The target is a nicotinamide N-methyltransferase-like protein from Daphnia.

Target sequence: MASKEENKTLSQVYQEEFQPDYYINRYYSGIDAGNEFCLKNLHQFFEQECGENKNRKKILEVGSGPVPIYVMSASRWSNSIVCSDFLQQNREKLTQWLSAGREADEIWSSYALYVAQLESESADKETAFLVLDRVRHSVRCVIPCDVLQSDPLLSNTESPFDIIISVFCLECAVSFPKEYPSTVSNVVRLLNPSGHLIMMGGLEGEHYFIRDRKIPRIKLTREMINLALQNAGCEIVTWHELPRNLRPPELPIDYTAMFFCVAKKIC

Starting nanobody, numbered sequentially along the chain: QWQLVESGGGLVQAGGSLRLSCTASGFTFSDVSMGWYRQTAGNEREWVAFISTLGFTSYADSVKGRFTISRDNAKNTVYLQMNSLKPEDTAVYYCAAFEFRGLRQSWGQGTPVTVSS

This is the structural model for those sequences.
Amino acid sequence: MASKEENKTLSQVYQEEFQPDYYINRYYSGIDAGNEFCLKNLHQFFEQECGENKNRKKILEVGSGPVPIYVMSASRWSNSIVCSDFLQQNREKLTQWLSAGREADEIWSSYALYVAQLESESADKETAFLVLDRVRHSVRCVIPCDVLQSDPLLSNTESPFDIIISVFCLECAVSFPKEYPSTVSNVVRLLNPSGHLIMMGGLEGEHYFIRDRKIPRIKLTREMINLALQNAGCEIVTWHELPRNLRPPELPIDYTAMFFCVAKKIC
Amino acid sequence: QWQLVESGGGLVQAGGSLRLSCTASGFTFSDVSMGWYRQTAGNEREWVAFISTLGFTSYADSVKGRFTISRDNAKNTVYLQMNSLKPEDTAVYYCAAFEFRGLRQSWGQGTPVTVSS
């Protein structure tokens, strides 16, 4: 067992051991401070950037996992959302949900209600189901993604995009800190000029946890993020943090804070 | 300056109930999320319950079904109703307030809760 584990690559461990149902049940058991942080910041960004309906937005999510919630606010402003993930099992799980009806919505209904209530004071449970239906109509496809490649979408769809959303993706994809800047650049190349990269992740954590396993991840710092974005031709326009101690202690996470970062491509 | 004052702690027998209160001042209460946390000697402070600006709640597994968090924005107060108390619920309980976008947070001084067997 130990020698077998020592010989596996990071991607092999993810491919063999990540189970979408376990992940969903572990991390998505209701609205907590972390979910509010992610959803409220996403809502605010889309209201500010898209609230005047100037142009329809072409949106990409990298590292979607098996969950549809980080594109809920985006779905109000786009009917051209592409979701993408490295793991086939995640793409299959998300695709199954996209093709299902309301019977598959209960696990996501509280998240959809939260977003619906941000959009309208009078929102109720039926409005929540309409938000989930809106996501289904806005997502065009769920495709493979490998952010380590210079073409992360492997020529599976047309770029560029106006907005890219990345949630706990880039720092989990690399084995060494020196790989992080090129991974950020790979994703930024998919952006239109003046487009936005929205990143969320964990600061200064050293592991990602899958089914009781500790999988090493880079110790990502604020300085590393800022430098990688600058080198990719971006300017940080929003930065927020949520301390770890405000999140449930039973979550298997070791970062010191979550971050929410909006970067604008300037060159 | 944000200020939080807890009250309602004390000694109670197992199976009993307590209601903790946390009164806030120095900020617009409806704009912040609130939480309850607890700490035993020699351990890290652990999250117990959360209530969002919109009134959504969540609970640690160890208290789910027994504890209820609520807020009264008119009184700038958050509550923790603790029912079916167990000896392992013995701790100092802290309330916290935090503003999502501004990275501000504040903690109360704590209120001790002791549950005797």

Every structure and every shift in binding described here is a computed prediction, not a measurement.

## Variant 1: R101N

From what the model says, R101N likely enhances binding over the starting design. In the binder's CDR3, R101 hydrogen-bonds to target Q44 and rests against target H240. Asparagine keeps the H240 contact and gives up the hydrogen bond, so the contacts alone do not explain the gain. Perhaps a shorter, neutral side chain is easier to accommodate here. This variant becomes the incumbent.

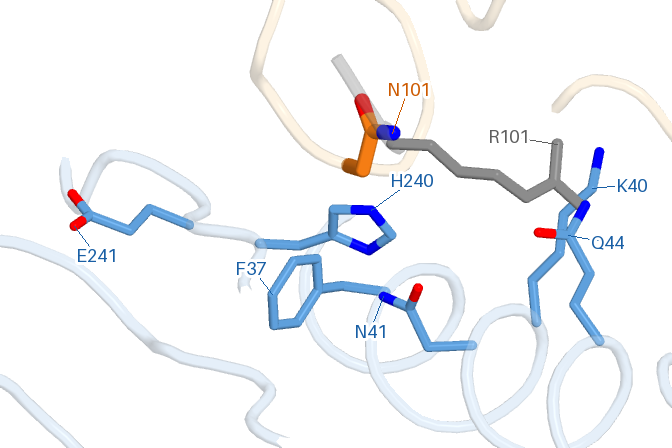
R101N is shown with the old side chain in gray, the new one in orange, and target residues including Q44 and H240 in blue. Throughout, dashed lines are the polar contacts of just the one model drawn; some don't hold up in repeat predictions, and the text doesn't count them.

## Variant 2: N101H

Once N101H is made, the predicted interaction with the target is severely undermined. The incumbent's asparagine lies against target H240, whereas with histidine the binder cannot be placed reliably. A rigid ring may fit poorly where the small amide sits, though there are no new contacts to check that against. N101 stays.

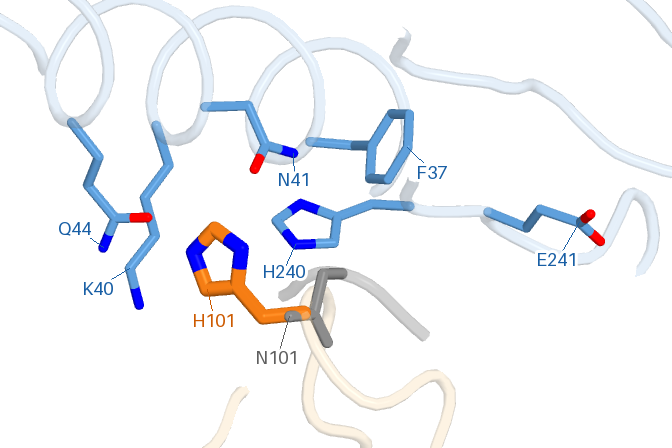
N101H is shown beside target N41, Q44, H240 and E241.

## Variant 3: F100T

Set against the incumbent, the F100T variant is far inferior in predicted binding. The ring of F100, in CDR3, stretches along a target helix over E36, K40, N41 and Q44. Threonine still meets E36 and K40 but loses N41 and Q44. I take this to mean that the position needs a side chain broad enough to cover successive helical turns, and F100 is kept.

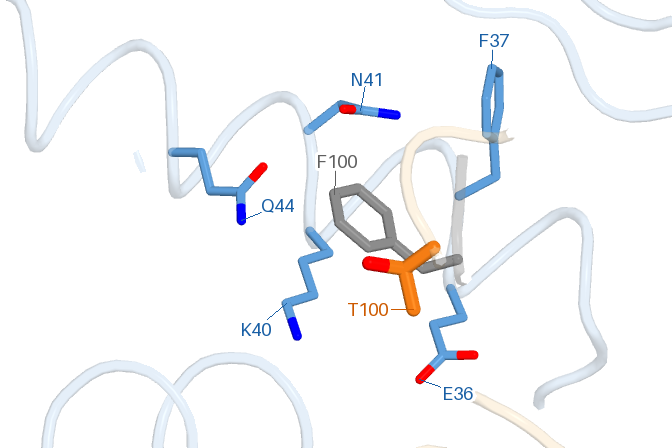
F100T is shown with target E36, F37, K40, N41 and Q44.

## Variant 4: F56R+N101R

F56R+N101R leads to a large loss of predicted affinity. In the incumbent, CDR2's F56 nestles among target I31, L113, Y114 and Q117, and N101 touches target H240. The variant has no dependable bound arrangement. Since the starting design forms an interface with R101, the further damage probably comes from putting a charge into the largely hydrophobic patch around F56. Neither change is kept.

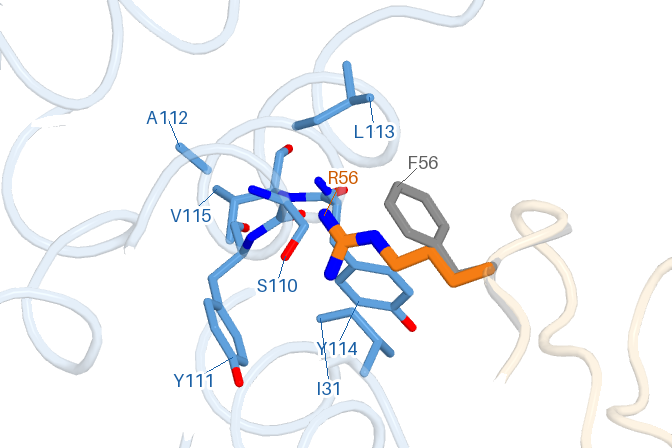
F56R is shown near target I31, L113 and Y114, with the variant laid onto the incumbent's pose.

## Variant 5: S58G

Carrying S58G, the binder is predicted to bind worse than the incumbent. The CDR2 serine hydrogen-bonds to the backbone of target I31, in a loop, and glycine only grazes that residue. The backbone hydrogen bond between binder T53 and target E36 goes too. The hydroxyl plausibly pins CDR2 to the target, while glycine removes that pin and adds flexibility. S58 remains.

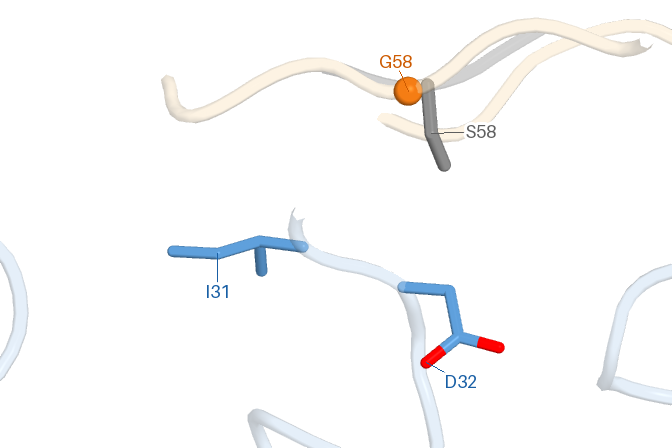
S58G is shown next to target I31 and D32.

## Variant 6: F50R

Given F50R, the variant is expected to fall far short of the incumbent in binding the target. F50, in CDR2, covers target I31, D32 and A33, where a loop runs into a helix. With arginine, no convincing complex emerges. The nearby target acids D32 and E36 might seem to invite a positive charge, but close packing by a flat, nonpolar ring appears to matter more. F50 is retained.

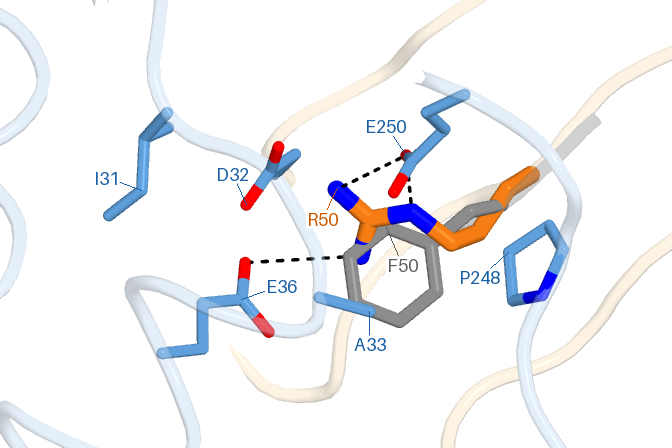
F50R is shown among target I31, D32, A33 and E36.

## Variant 7: F100Q+N101R

The model suggests that F100Q+N101R greatly diminishes binding. The incumbent has F100 along the target helix from E36 to Q44 and N101 against target H240, but the variant's placement is too uncertain to read contacts from. It differs from the starting design only by F100Q, which points to the missing ring. Glutamine reaches further than threonine, yet neither offers an aromatic face. Both changes are dropped.

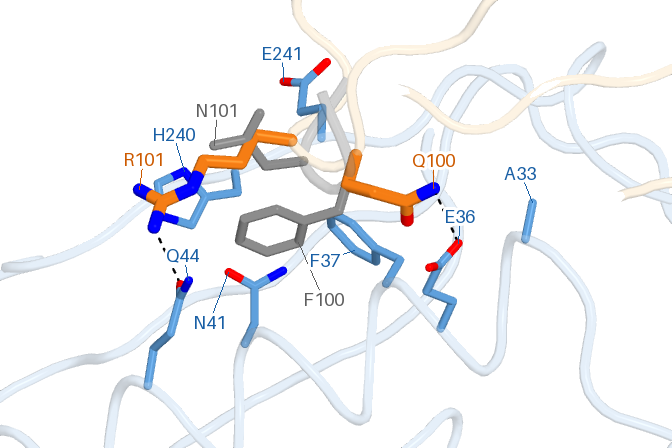
F100Q+N101R is shown with target E36, F37, N41, Q44 and H240.

## Variant 8: L54I+L103P

With L54I+L103P in place, the modelled interaction is much weaker. In CDR2, L54 lies against target Y114, Q117 and L118; isoleucine, which branches closer to the backbone, loses L118. In CDR3, L103 brushes target H240, while proline makes no lasting contact.

The effects spread across the interface. Binder F100 gains target F37, and binder N101 gains a backbone hydrogen bond to H240. However, the binder's F50 and S58 both lose their hold on target I31, and its F98 leaves target A33. This looks like an unfavorable shift in how the binder sits, though neither change can be singled out. The incumbent stands.

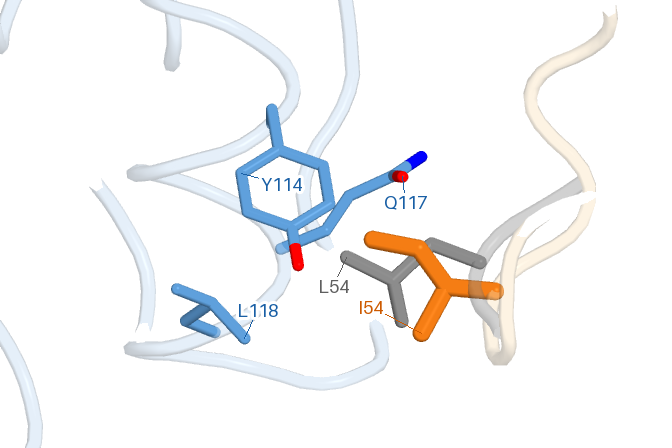
L54I is shown against target Y114, Q117 and L118.

## Variant 9: S52D

Compared with the incumbent, the S52D variant proves far inferior in computed binding. S52, in CDR2, makes only glancing contact with target E36 and Y114, yet aspartate leaves the binder without a well-defined position. A carboxylate so close to E36 would probably be repelled, and would be costly to shield from water. The serine stays.

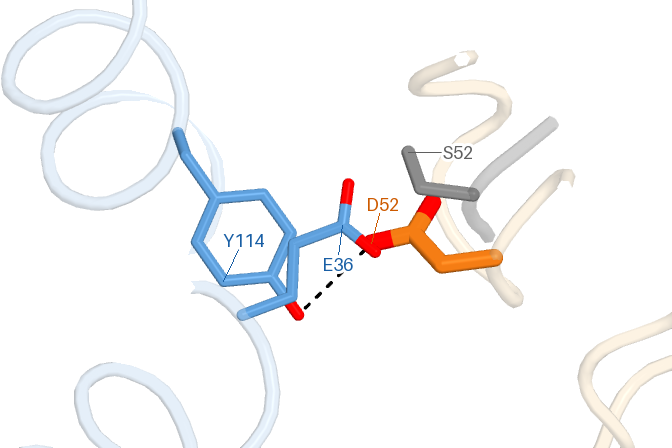
S52D is shown near target E36 and Y114.

## Variant 10: F56L+N101D

For F56L+N101D, the prediction is a steep loss of affinity. The incumbent sets F56 against target I31, L113, Y114 and Q117, and N101 against target H240; the variant gives no trustworthy contacts to compare. Leucine may fill the patch less well than a ring, and aspartate brings a negative charge near target E241. Either or both could be responsible, and neither is carried forward.

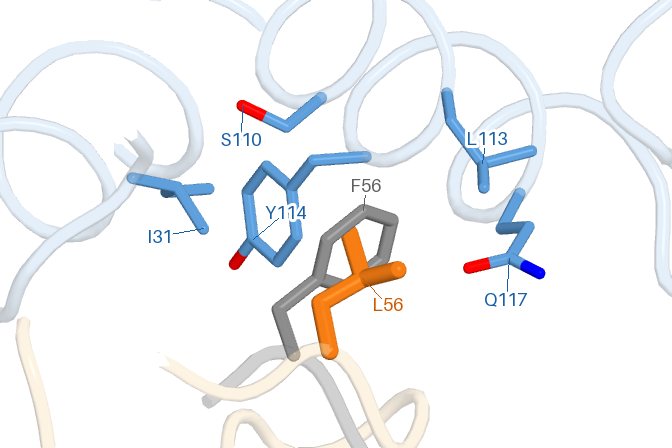
F56L is shown with target I31, L113, Y114 and Q117.

## Variant 11: N101S

With N101S, the binder is expected to bind far worse than the incumbent. Asparagine rests on target H240, whereas the serine variant settles into no reliable complex. Being small and neutral is evidently not enough. Since arginine and histidine also do worse, I suspect the site suits the particular length and shape of asparagine, which is kept.

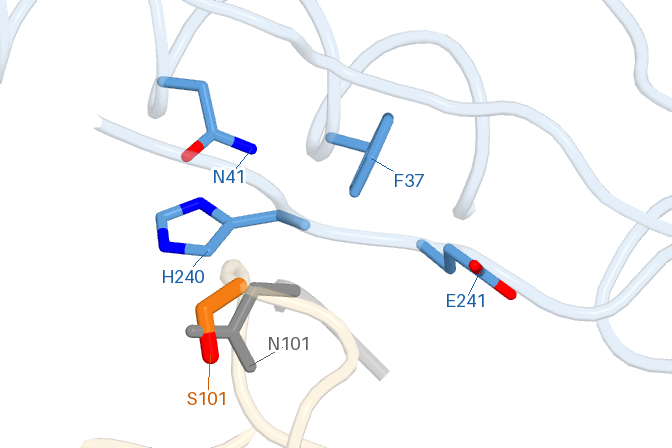
N101S is shown beside target F37, N41, H240 and E241.

## Variant 12: T53S+F100Y

Given T53S+F100Y, the variant is expected to surpass the incumbent in binding the target. In CDR2, T53 hydrogen-bonds to target E36 through both backbone and side chain, while serine only skims target E36 and K40. In CDR3, Y100 covers target E36, K40, N41 and Q44 just as phenylalanine does, and binder L103 now settles against target H240.

Tyrosine keeps the ring and adds a hydroxyl that may suit this polar helix face. Still, the contacts do not clearly explain the gain, and neither change is tested alone. Both pass into the new incumbent.

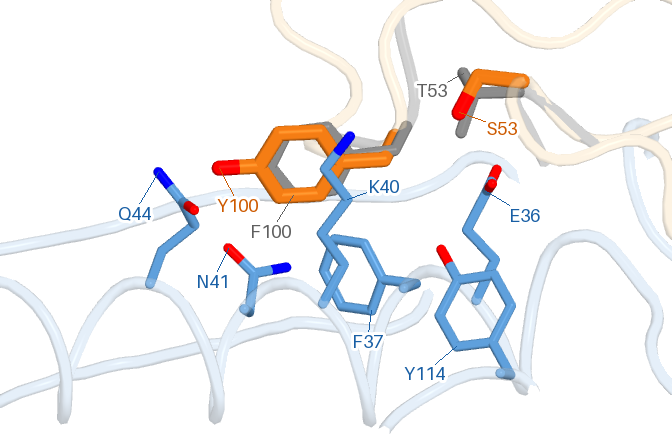
T53S+F100Y is shown with target E36, K40, N41, Q44 and Y114.

## Variant 13: F50L

According to the model, F50L likely reduces binding sharply. In the incumbent, F50 spans target I31, D32, A33 and E36, but with leucine the bound arrangement is unresolved. Leucine preserves the nonpolar character and still fares badly, as arginine does, so the ring's breadth and flatness probably count. F50 stays.

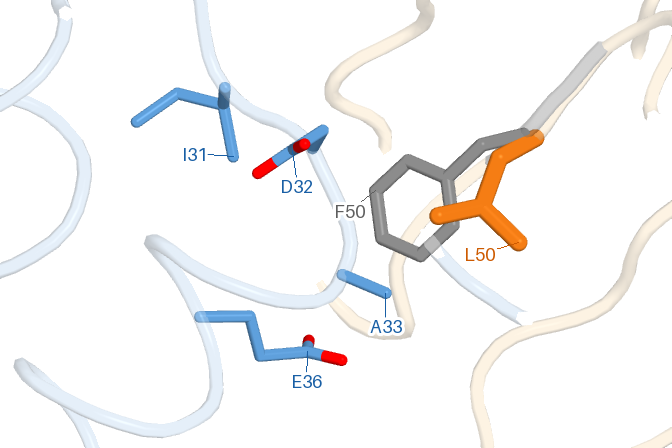
F50L is shown by target I31, D32, A33 and E36, with the variant superimposed on the incumbent's pose.

## Variant 14: G102A

Once G102A is introduced, the computed interaction is badly weakened. G102, in CDR3, scarcely meets target E241, and the alanine variant cannot be positioned with any certainty. So faint a contact explains little. The loop may need a backbone conformation that favors glycine, or there may be no room for a methyl group. The glycine is retained.

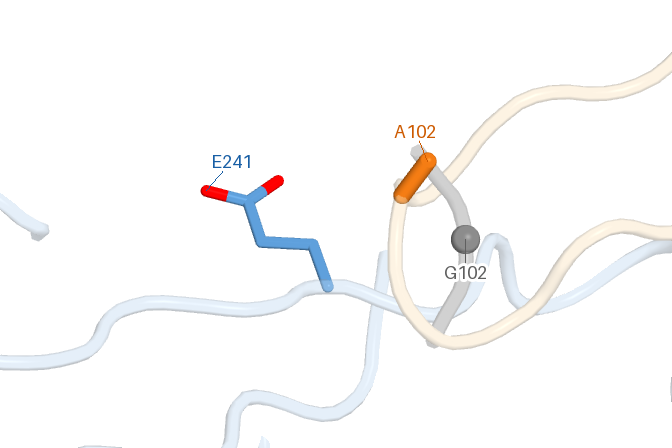
G102A is shown near target E241, with the variant laid onto the incumbent's pose.

## Variant 15: L103E+Q105Y

Set against the incumbent, the L103E+Q105Y variant is superior in predicted binding. In CDR3, E103 keeps leucine's packing against target H240 and adds a hydrogen bond to it, a natural pairing of carboxylate and imidazole. Q105 hardly reaches target P243, whereas tyrosine lies against both P243 and L246, nonpolar partners well suited to a ring.

In the binder's framework, Y37 gains a hydrogen bond to the backbone of target L246, while D61 loses its backbone hydrogen bond to target E250. Both changes plausibly help, but their shares cannot be separated. They are kept together.

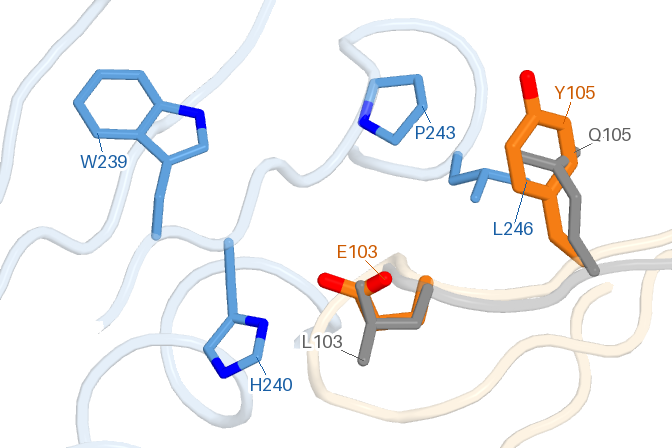
L103E+Q105Y is shown with target W239, H240, P243 and L246.

## The resulting design

The best design overall carries T53S+F100Y+R101N+L103E+Q105Y. It is predicted to bind far better than the starting design, and its interface is modelled with confidence.

Final sequence: QWQLVESGGGLVQAGGSLRLSCTASGFTFSDVSMGWYRQTAGNEREWVAFISSLGFTSYADSVKGRFTISRDNAKNTVYLQMNSLKPEDTAVYYCAAFEYNGERYSWGQGTPVTVSS

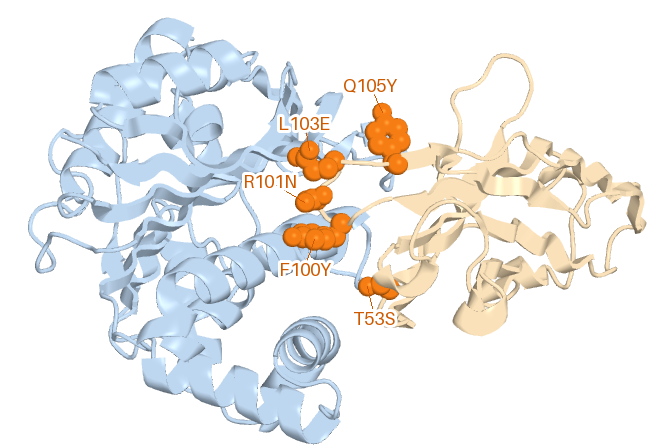
The whole final complex is shown with the target in pale blue, the binder in pale orange, and side chains that differ from the start as orange spheres.

## What this target wants

In CDR2, the predictions favor aromatic rings at binder positions 50 and 56, the first over target I31 to E36 and the second among target I31, L113, Y114 and Q117. Binder L54 extends that packing to target L118, although the evidence at 54 and 56 comes from paired changes. Small hydroxyls supply hydrogen bonds, from binder S58 to the backbone of target I31 and from CDR1's S33 to target E36.

In CDR3, they favor an aromatic at 100 along the target's E36 to Q44 helix, asparagine at 101 and glycine at 102. They also favor the pairing of glutamate at 103 against target H240 with tyrosine at 105 against target P243 and L246. Binder Y37, W47, F98 and W107 complete the packing around target N245 to P249, but no variant tests them.

The predictions argue against trading the rings for smaller or charged side chains, placing an acid at binder 52 beside target E36, removing the hydroxyl at 58, or making even modest substitutions at 101 and 102.